Scientist: What stands out on this target, a Streptomyces MBL-fold metallo-hydrolase, is a phenylalanine in a glycine-rich loop, with greasy strand residues nearby. The binder is an antibody Fv. Can we go through its replacements one at a time?

Colleague: Yes, with one caution. The structures are modelled, and whether a replacement strengthens, weakens or preserves binding is also a computed judgement, not a measurement. Here are the sequences, each chain numbered straight through from its first residue.

Target: REVEDGDILDFGGGAVVIAVPGHTEGSIALHLPEPAVLFTGDAVANVGRTMLGVFNTDRARAIESLHRLAKLEVETAVFGHGDPIGRGATAALQAAAAATM

Starting design: VH: QVQLVQSGAEVKKPGASVKVSCRASGYDFTMSTISWVRQAPGQGLEWMGWIFPLVGMTDYSQKLQGRVTMTTDTSTNTVYMELRTLQSDDTAVYYCARGAELKRRPGSGGELDVWGQGTTVTVSS VL: DVVMTQSPLSLPVTLGQPASISCRSSQSLLHKNGNNYLNWFQQGPGQSPRRLIYKASNRDSGVPDRFSGSGSGTDFTLKISRVEAEDVGVYYCMQSFHSRLTFGGGTKVEIK

The two are predicted to dock like this:
């Protein structure tokens, strides 16, 4: 069974799957809009600073994916690598996206 | 029928690690999270974290962050929970339980609807 | 973290009589979709926990109708209309509104 952008992982009132290709073609993030929580997987890392994930198979696509995530309202972010951000994660994601420009 | 079967009891010394397995059957293993929950003797239930096998995505309790790692083997429909740097207060029964399911639409939201039989881990004092 | 507080901690009951267990959450569990993400579990002696109630008031398959859940927001109740001998055990509430699941401290139900 294939995973699609917009599929729902059914906890917390629904975690929305966001396709975030770039690290791999099938990379996903999970967004819980009401609690404003984002699980970025390896699309984004937070090791010392929030930054584009590393070891991407397609960096241009990875940057596009990061910019999509930076448009979300996110308080808490959990990353594949690095410490979570407990509050104000949108600003960190936006800064990471701006750094790719 | 949906079933979660865990590995057998473990006895460990302080400072060691333990890796408990949980094999799933009767449903699409990759499409639901698995949570781990532990219970120290005479105590309540403590959530440790979940893993989403489809992509290996995890979230761990803050208390255990840095000491716990959850992994999967999709060829055997098995989740592993590894807890490192064991101390005596890690003595507990460790359960795996099925969590959230991936769906096209919001569904029932059934967390922890099926539980494994538990694995006793004793950290010798 | 969301703190879940149960009362009472111990609940001795007479067979055939009602029992009521309270669970309070430090944060609202009411989602915009109208559901409360509060669950109830039962654990008999030496057994794995078993889910009884999900989304505050929905009984799982195979759960007797003498069990009912109610409440919204921060205050929730599990009721057993007529306690039977098999109902002995510890009952836990659990919130699943947030990505980190948290349990109440448990309520031990025993026959007096």
């Amino acid at each position: 069974r294939e995973v699609e952008d917009g599929d729902i992982l059914d906890f917390g009132g629904g975690a929305v799957v966001i396709a975030v290709p770039g690290h791999t073609e099938g990379s996903i993030a999970l967004h819980l809009p009401e609690p404003a929580v984002l699980f970025t997987g390896d699309a984004v890392a937070n090791v010392g600073r929030t930054m584009l994930g590393v070891f991407n198979t397609d960096r241009a696509r990875a940057i596009e994916s990061l910019h999509r995530l930076a448009k979300l309202e996110v308080e808490t972010a959990v990353f594949g690598h690095g410490d979570p951000i407990g509050r104000g994660a949108t600003a960190a994601l936006q800064a990471a996206a701006a750094a790719t420009m | 029928q949906v079933q979660l079967v865990q590995s057998g009891a473990e006895v460990k010394k302080p400072g060691a690690s333990v890796k408990v397995s949980c094999r799933a059957s009767g449903y699409d293993f990759t499409m639901s999270t698995i949570s781990w929950v532990r219970q120290a003797p005479g105590q309540g239930l403590e959530w440790m974290g979940w893993i989403f096998p489809l992509v290996g995505m995890t979230d761990y309790s803050q208390k255990l962050q840095g000491r716990v790692t959850m992994t999967t083997d999709t060829s055997t429909n098995t989740v592993y929970m590894e807890l490192r740097t064991l101390q005596s207060d890690d003595t507990a029964v460790y359960y795996c339980a099925r969590g959230a399911e991936l769906k096209r639409r919001p569904g029932s939201g059934g967390e922890l609807d099926v539980w494994g039989q538990g694995t006793t881990v004793t950290v010798s004092s | 973290d969301v703190v879940m507080t149960q009362s009472p901690l111990s609940l001795p009951v007479t067979l055939g009589q009602p029992a009521s267990i309270s669970c309070r959450s430090s944060q609202s569990l009411l989602h915009k979709n109208g559901n409360n993400y509060l669950n109830w579990f039962q654990q008999g002696p030496g057994q794995s926990p078993r889910r009884l109630i999900y989304k505050a008031s929905n009984r799982d398959s195979g759960v007797p109708d003498r069990f009912s859940g109610s409440g919204s927001g921060t205050d929730f109740t599990l009721k057993i209309s007529r306690v039977e001998a098999e109902d002995v055990g510890v009952y836990y509430c659990m919130q699943s509104f947030h990505s980190r699941l948290t349990f109440g401290g448990g309520t031990k139900v025993e026959i007096k």

Colleague: The phenylalanine is target Phe11. In the starting model, heavy-chain Trp50 packs against it and against target Phe39. Heavy-chain Glu101 and Lys103 pair backbone to backbone with target Asp10 and Ile8, while the light chain covers target Gly12, Gly13 and Glu34. This design is the first current lead.

Scientist: Start with heavy-chain p.Met31Trp, in CDR-H1 near the target's first residues. Is the binder predicted to attach better than before?

Colleague: Yes, it is predicted to attach better, so the candidate becomes the current lead. Met31 touches only target Arg1. Trp31 reaches Arg1, Glu2 and Val3, probably because its larger side chain covers more surface.

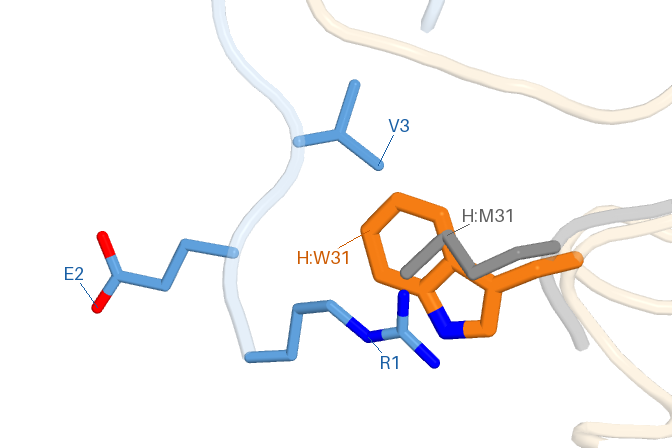
Close-up of heavy-chain p.Met31Trp, with the old side chain in gray, the new one in orange and target residues Arg1, Glu2 and Val3 in blue. The close-ups each come from a single predicted structure, whose polar contacts are dashed; a bond that most other predictions lack is treated as absent in the text.

Scientist: Next is light-chain p.Ser99Asp, in CDR-L3, where the serine sits against target Phe11 and Phe39. What does it do to predicted affinity?

Colleague: It reduces it, and by a large margin in the predictions. The lead stays as it is. The model finds no reliable placement for Asp99 on the target, so there are no new contacts to compare. A likely reason is that a negative charge is poorly suited to a spot lined by two phenylalanines.

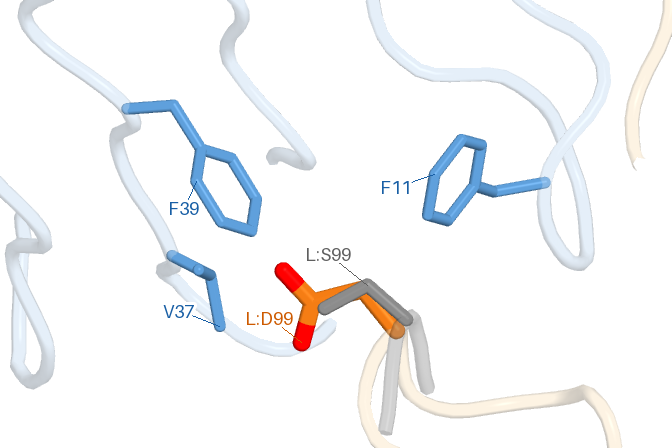
Close-up of light-chain p.Ser99Asp, laid onto the earlier design's pose, with target residues Phe11, Val37 and Phe39.

Scientist: Now two heavy-chain replacements together: p.Phe52Trp in CDR-H2, over target Leu9, and p.Glu101Gln in CDR-H3, beside target Asp10. Do they improve or worsen predicted binding?

Colleague: They improve it, according to the predictions, and both are carried into the current lead. Phe52 packs only on target Leu9, whereas Trp52 spreads over Val3, Leu9, Ile28 and Leu30. Gln101 keeps the backbone pairing with Asp10 that Glu101 has. The broader nonpolar contact of Trp52 may help, but losing a negative charge next to Asp10 could help too, and this pair can't separate them. A few contacts also disappear, including the one between Trp31 and Val3.

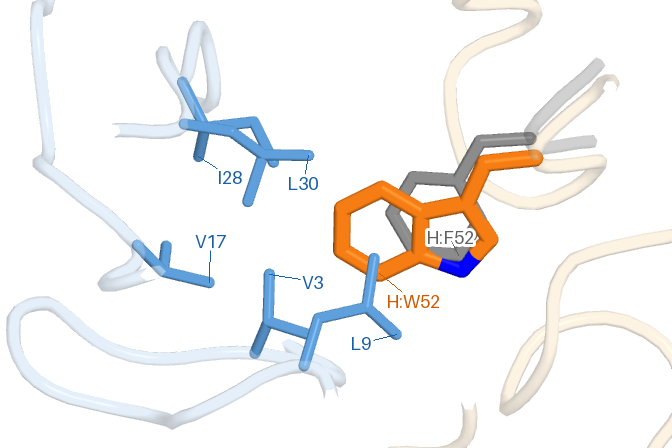
Close-up of heavy-chain p.Phe52Trp, with target residues Val3, Leu9, Val17, Ile28 and Leu30.

Scientist: Heavy-chain p.Trp50Tyr, in CDR-H2, alters the residue facing target Phe11 and Phe39. Gain, loss or neutral for predicted binding?

Colleague: Loss, and a large one by prediction, so the lead is unchanged. Trp50 packs on both phenylalanines, but Tyr50 has no dependable position in the model. Tyrosine is still aromatic, though smaller and more polar, which probably makes it a weaker partner for this greasy pair.

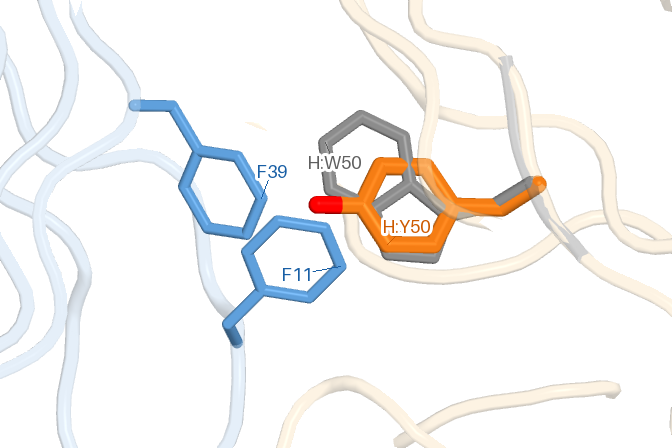
Close-up of heavy-chain p.Trp50Tyr, laid onto the earlier design's pose, with target residues Phe11 and Phe39.

Scientist: On to light-chain p.Tyr37Arg in CDR-L1, facing the target's glycine loop. Which way should affinity shift?

Colleague: Downward, with a large predicted drop, so Tyr37 stays. The tyrosine side chain hydrogen-bonds to the backbone of target Gly12 and packs on Gly12 and Gly13. Arg37 keeps only the packing on Gly12, but it gains a salt bridge with target Asp10. That new charge pair evidently doesn't make up for the change in the model. Losing the hydrogen bond and the aromatic packing may be the reason, though the contacts alone don't fully account for so large a fall.

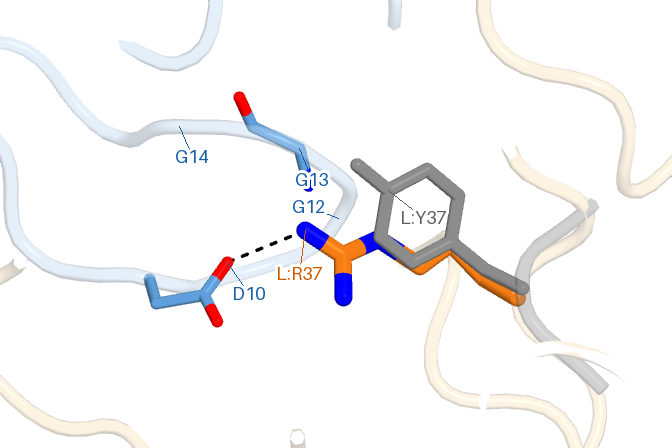
Close-up of light-chain p.Tyr37Arg, with target residues Asp10, Gly12, Gly13 and Gly14.

Scientist: Heavy-chain p.Lys103Met is in CDR-H3, alongside target Ile8. Does the binder attach better than before in the predictions?

Colleague: No, about as before, so the lead keeps its lysine. Both residues pair through their backbone with target Ile8, and both pack on Ile8 and Asp10. Heavy-chain Leu102 loses its contact with target Val3, without much predicted effect. The side chain's charge seems to matter little here.

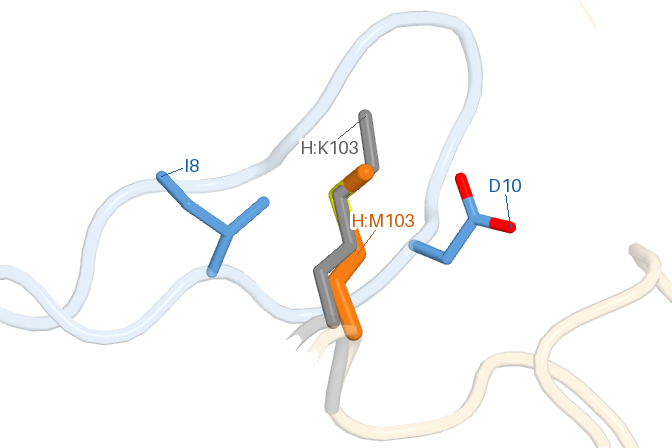
Close-up of heavy-chain p.Lys103Met, with target residues Ile8 and Asp10.

Scientist: Back to light-chain position 99, this time with p.Ser99Pro. What does that do to predicted affinity?

Colleague: It raises it, by prediction, and Pro99 joins the current lead. In this lead Ser99 packs only on target Phe39. Pro99 touches Phe11, Leu32, Val37 and Phe39. A nonpolar side chain probably suits this greasy patch better than a small polar one. Some neighbors gain contacts as well: light-chain Phe97 now packs on target Pro35, and heavy-chain Asp59 on target Val78.

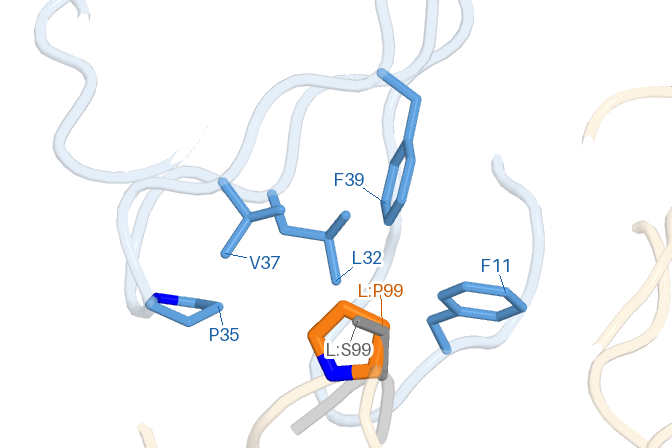
Close-up of light-chain p.Ser99Pro, with target residues Phe11, Leu32, Pro35, Val37 and Phe39.

Scientist: Heavy-chain p.Trp52Phe puts the original residue back at position 52 while Gln101 stays. Does it improve or worsen predicted binding?

Colleague: It worsens it, the predictions say, so Trp52 is kept. Trp52 packs on target Val3, Leu9, Ile28 and Leu30, and Phe52 holds on to Leu9 alone. The smaller ring likely leaves more of the nonpolar surface uncovered. This also supports Trp52 as a contributor to the gain it shared with Gln101. What Gln101 adds is still unknown.

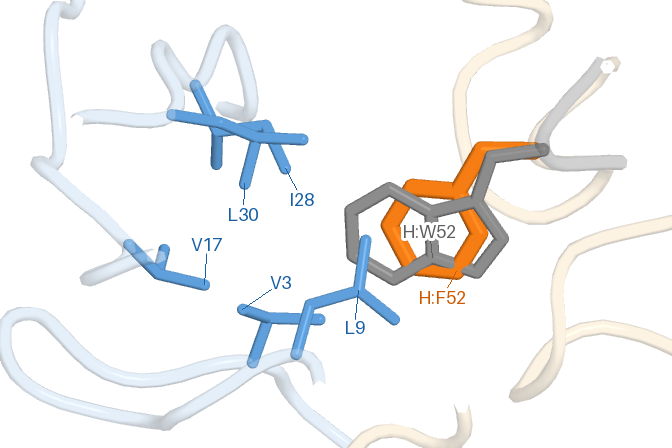
Close-up of heavy-chain p.Trp52Phe, with target residues Val3, Leu9, Val17, Ile28 and Leu30.

Scientist: What about heavy-chain p.Lys103Ser, a much shorter side chain beside target Ile8? Gain, loss or neutral?

Colleague: Neutral, as predicted, and the lead is unchanged. Ser103 gives up the side-chain packing on target Ile8 and Asp10 but keeps the backbone pairing with Ile8. That pairing may be the more important part of this residue's role.

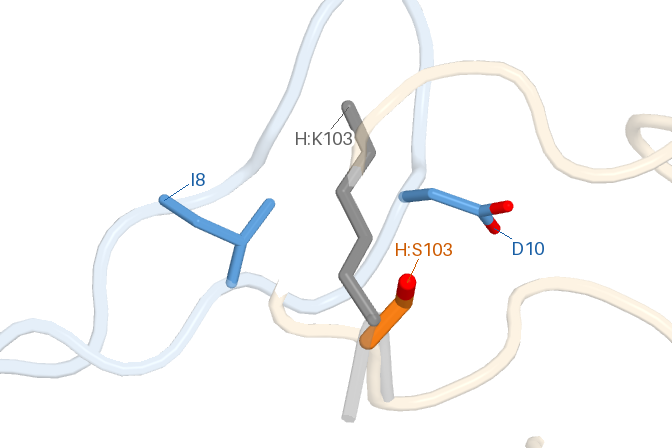
Close-up of heavy-chain p.Lys103Ser, with target residues Ile8 and Asp10.

Scientist: And heavy-chain p.Lys103Leu, which is greasy and uncharged? In which direction does affinity shift?

Colleague: Neither direction; predicted affinity is about the same, and Lys103 remains. Leu103 keeps the backbone pairing with target Ile8 and the packing on Ile8 and Asp10. With the contacts preserved, a similar result is no surprise.

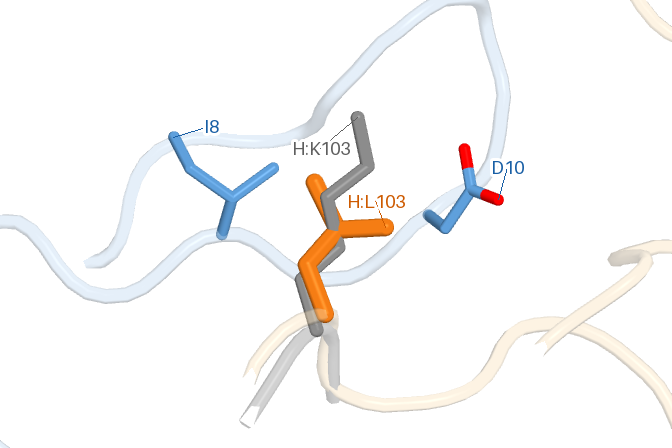
Close-up of heavy-chain p.Lys103Leu, with target residues Ile8 and Asp10.

Scientist: The next candidate has two heavy-chain replacements: p.Thr33Ser in CDR-H1, near target Phe11, and p.Lys103Gly in CDR-H3. Is it predicted to attach better than the current lead?

Colleague: No, it is predicted to attach less well, and neither replacement is kept. Thr33 packs on target Phe11, while Ser33 has no steady contact with the target. Gly103 keeps the backbone pairing with Ile8 but loses the side-chain packing. Heavy-chain Asp28 gains a salt bridge with target Arg1, which doesn't rescue the result. Serine lacks threonine's methyl group, which may explain the lost contact with Phe11. Glycine's flexibility could also hurt, and the two effects aren't separated.

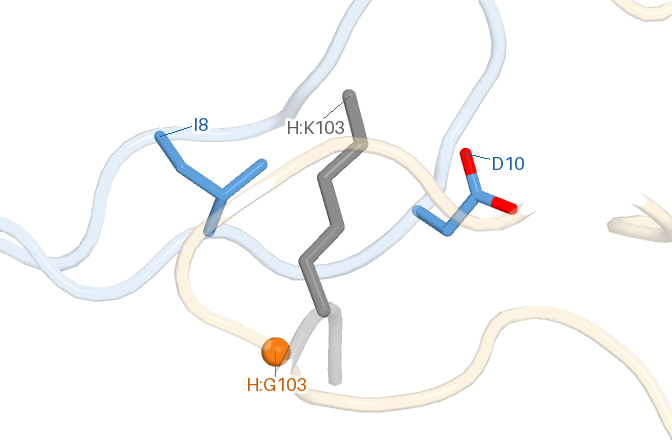
Close-up of heavy-chain p.Lys103Gly, with target residues Ile8 and Asp10.

Scientist: Light-chain p.Asn33Gln lies in CDR-L1, at the edge of the glycine loop. What does it do to predicted affinity?

Colleague: It leaves it alone, as far as the predictions show, so Asn33 stays. Asn33 makes only marginal contact with target Gly13, and Gln33 makes no lasting contact at all. There was little to lose here.

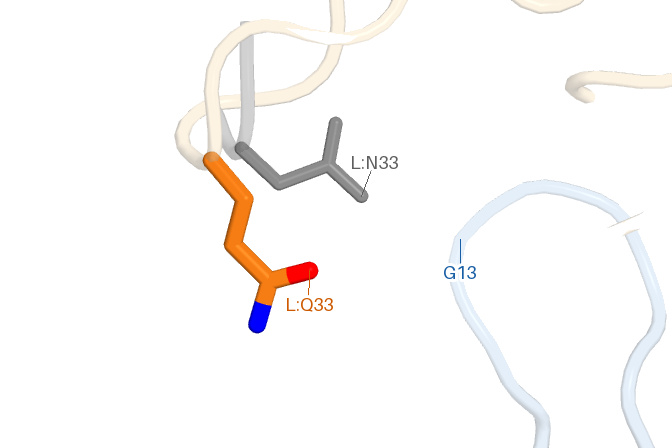
Close-up of light-chain p.Asn33Gln, with target residue Gly13.

Scientist: Now a replacement in each chain: heavy-chain p.Trp50Asp, facing target Phe11 and Phe39, and light-chain p.Tyr37His, at target Gly12 and Gly13. Improved or worsened binding?

Colleague: Worsened, and greatly, in the predictions. The lead keeps Trp50 and Tyr37. Neither new residue has a trustworthy position in the model. Aspartate offers a small charged group where two phenylalanines had an aromatic partner, which is probably unfavorable. The histidine may contribute too, and this candidate can't divide the blame.

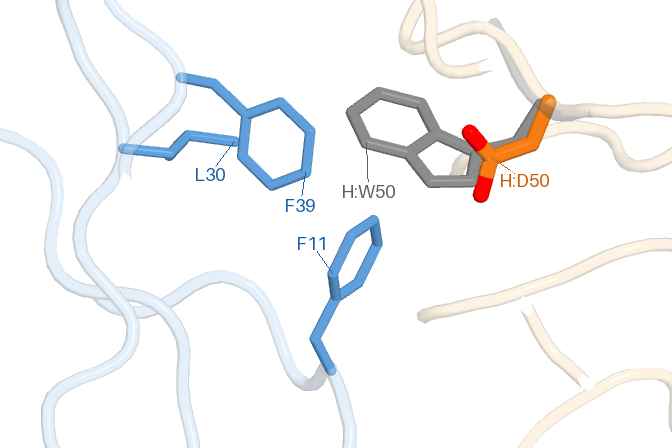
Close-up of heavy-chain p.Trp50Asp, laid onto the earlier design's pose, with target residues Phe11, Leu30 and Phe39.

Scientist: Light-chain p.Lys32Met, in CDR-L1, removes a positive charge beside target Glu34. Gain, loss or neutral?

Colleague: Neutral by prediction, so Lys32 stays in the lead. Lysine and methionine both pack on target Glu34, and Met32 also forms a hydrogen bond to it through its own backbone. The opposite charges of lysine and glutamate look helpful on paper, but no salt bridge appears in the lead's model, so little may be lost without the charge.

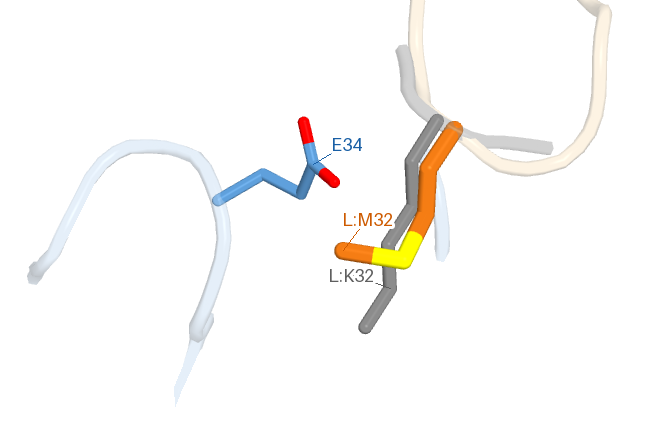
Close-up of light-chain p.Lys32Met, with target residue Glu34.

Scientist: Heavy-chain p.Glu111Tyr is at the end of CDR-H3, near target Asp10 and Phe11. Which way does affinity go?

Colleague: Neither way; predicted affinity is roughly unchanged, and Glu111 is retained. Glu111 only grazes target Asp10, Phe11 and Gly12, whereas Tyr111 packs properly on Asp10 and Phe11. Nearby, heavy-chain Thr33 gains target Leu9, while Lys103 loses its packing on Asp10. The contacts don't explain why the extra packing brings no predicted benefit.

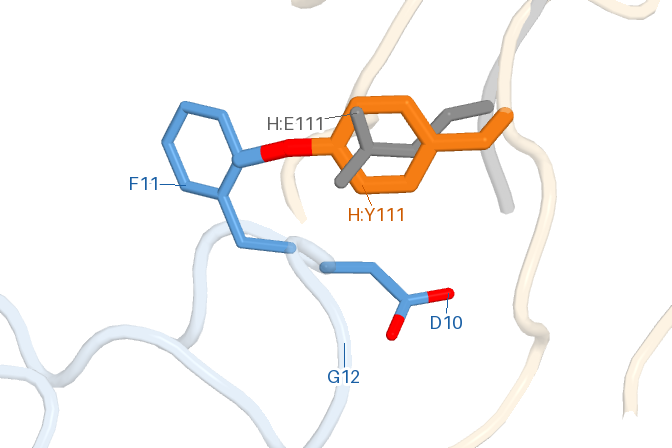
Close-up of heavy-chain p.Glu111Tyr, with target residues Asp10, Phe11 and Gly12.

Scientist: Two light-chain replacements now: p.Asn33Asp in CDR-L1, by target Gly13, and p.Phe97Leu in CDR-L3, by target Glu34 and Pro35. Does the binder attach better than before?

Colleague: No, the prediction is that it attaches less well, so both original residues stay. Asp33 still makes only slight contact with target Gly13. Phe97 packs on Glu34 and Pro35, but Leu97 loses both and just brushes Gly12. Light-chain His98 also loses its contact with target Val37. The smaller, non-aromatic leucine is a plausible cause, though the added charge at position 33 can't be excluded.

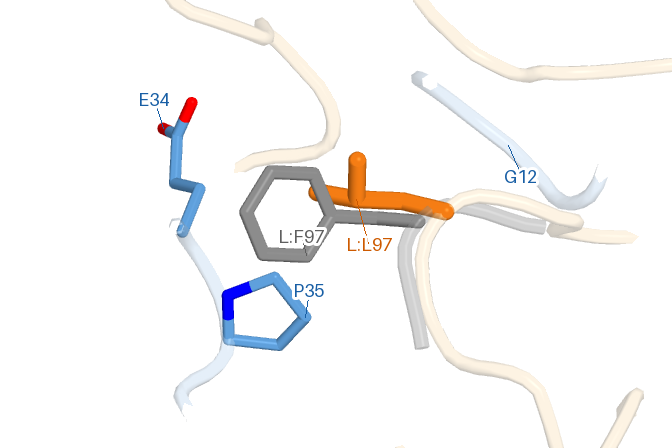
Close-up of light-chain p.Phe97Leu, with target residues Gly12, Glu34 and Pro35.

Scientist: And light-chain p.Lys32Leu, again beside target Glu34? What does it do to predicted affinity?

Colleague: It leaves it alone, according to the predictions, and the lead keeps Lys32. Leu32 packs on target Glu34 just as lysine does. As with methionine, an uncharged side chain appears sufficient.

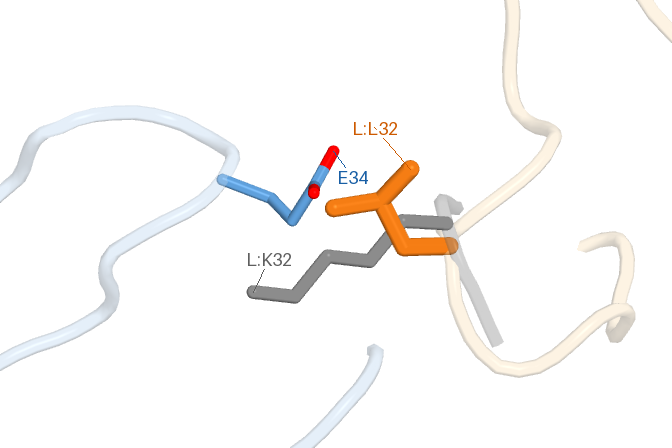
Close-up of light-chain p.Lys32Leu, with target residue Glu34.

Scientist: So which design is the overall best, and how does it compare with the start?

Colleague: It is the lead carrying heavy-chain p.Met31Trp, p.Phe52Trp and p.Glu101Gln with light-chain p.Ser99Pro. It is predicted to bind far better than the starting design.

Final design: VH: QVQLVQSGAEVKKPGASVKVSCRASGYDFTWSTISWVRQAPGQGLEWMGWIWPLVGMTDYSQKLQGRVTMTTDTSTNTVYMELRTLQSDDTAVYYCARGAQLKRRPGSGGELDVWGQGTTVTVSS VL: DVVMTQSPLSLPVTLGQPASISCRSSQSLLHKNGNNYLNWFQQGPGQSPRRLIYKASNRDSGVPDRFSGSGSGTDFTLKISRVEAEDVGVYYCMQSFHPRLTFGGGTKVEIK

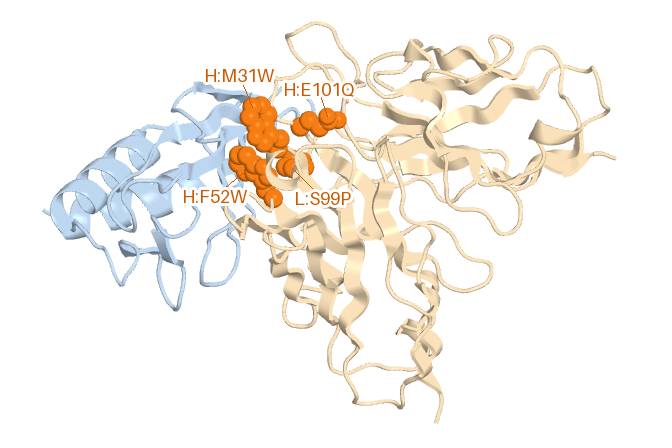
The whole final complex, with the target in pale blue, the binder in pale orange and the side chains that differ from the start as orange spheres.

Scientist: What does this target want from a binder?

Colleague: The predictions favor broad, nonpolar side chains over its greasy surface. At heavy-chain position 50, facing target Phe11 and Phe39, keep tryptophan: tyrosine alone is predicted to be much worse, and so is aspartate when paired with the histidine at light-chain 37. At heavy-chain 52, tryptophan is favored over phenylalanine because it spans target Val3, Leu9, Ile28 and Leu30. At light-chain 99, proline is favored over serine, and aspartate should be avoided.

Scientist: And around the glycine loop and the edges?

Colleague: Keep tyrosine at light-chain 37, where it packs and hydrogen-bonds to the loop; arginine is predicted to be much worse, even with a salt bridge to target Asp10. Phenylalanine at light-chain 97 and threonine at heavy-chain 33 look worth keeping, but their replacements were judged only in pairs. Tryptophan at heavy-chain 31 helps in the starting design, although it isn't among the main contacts of the final model.

Scientist: Where is there freedom?

Colleague: At heavy-chain 103, the common feature is backbone pairing with target Ile8. Lysine, methionine, serine and leucine are predicted to be about equal, while glycine is doubtful because it came with another replacement. Light-chain 32 accepts lysine, methionine or leucine, and heavy-chain 111 accepts glutamate or tyrosine. Light-chain 33 tolerates glutamine, with aspartate unresolved. Glutamine at heavy-chain 101 keeps the pairing with Asp10, but its own contribution is unknown. Overall, the predictions favor filling the greasy patch and preserving the backbone pairing, and they warn against putting charge beside Phe11 and Phe39.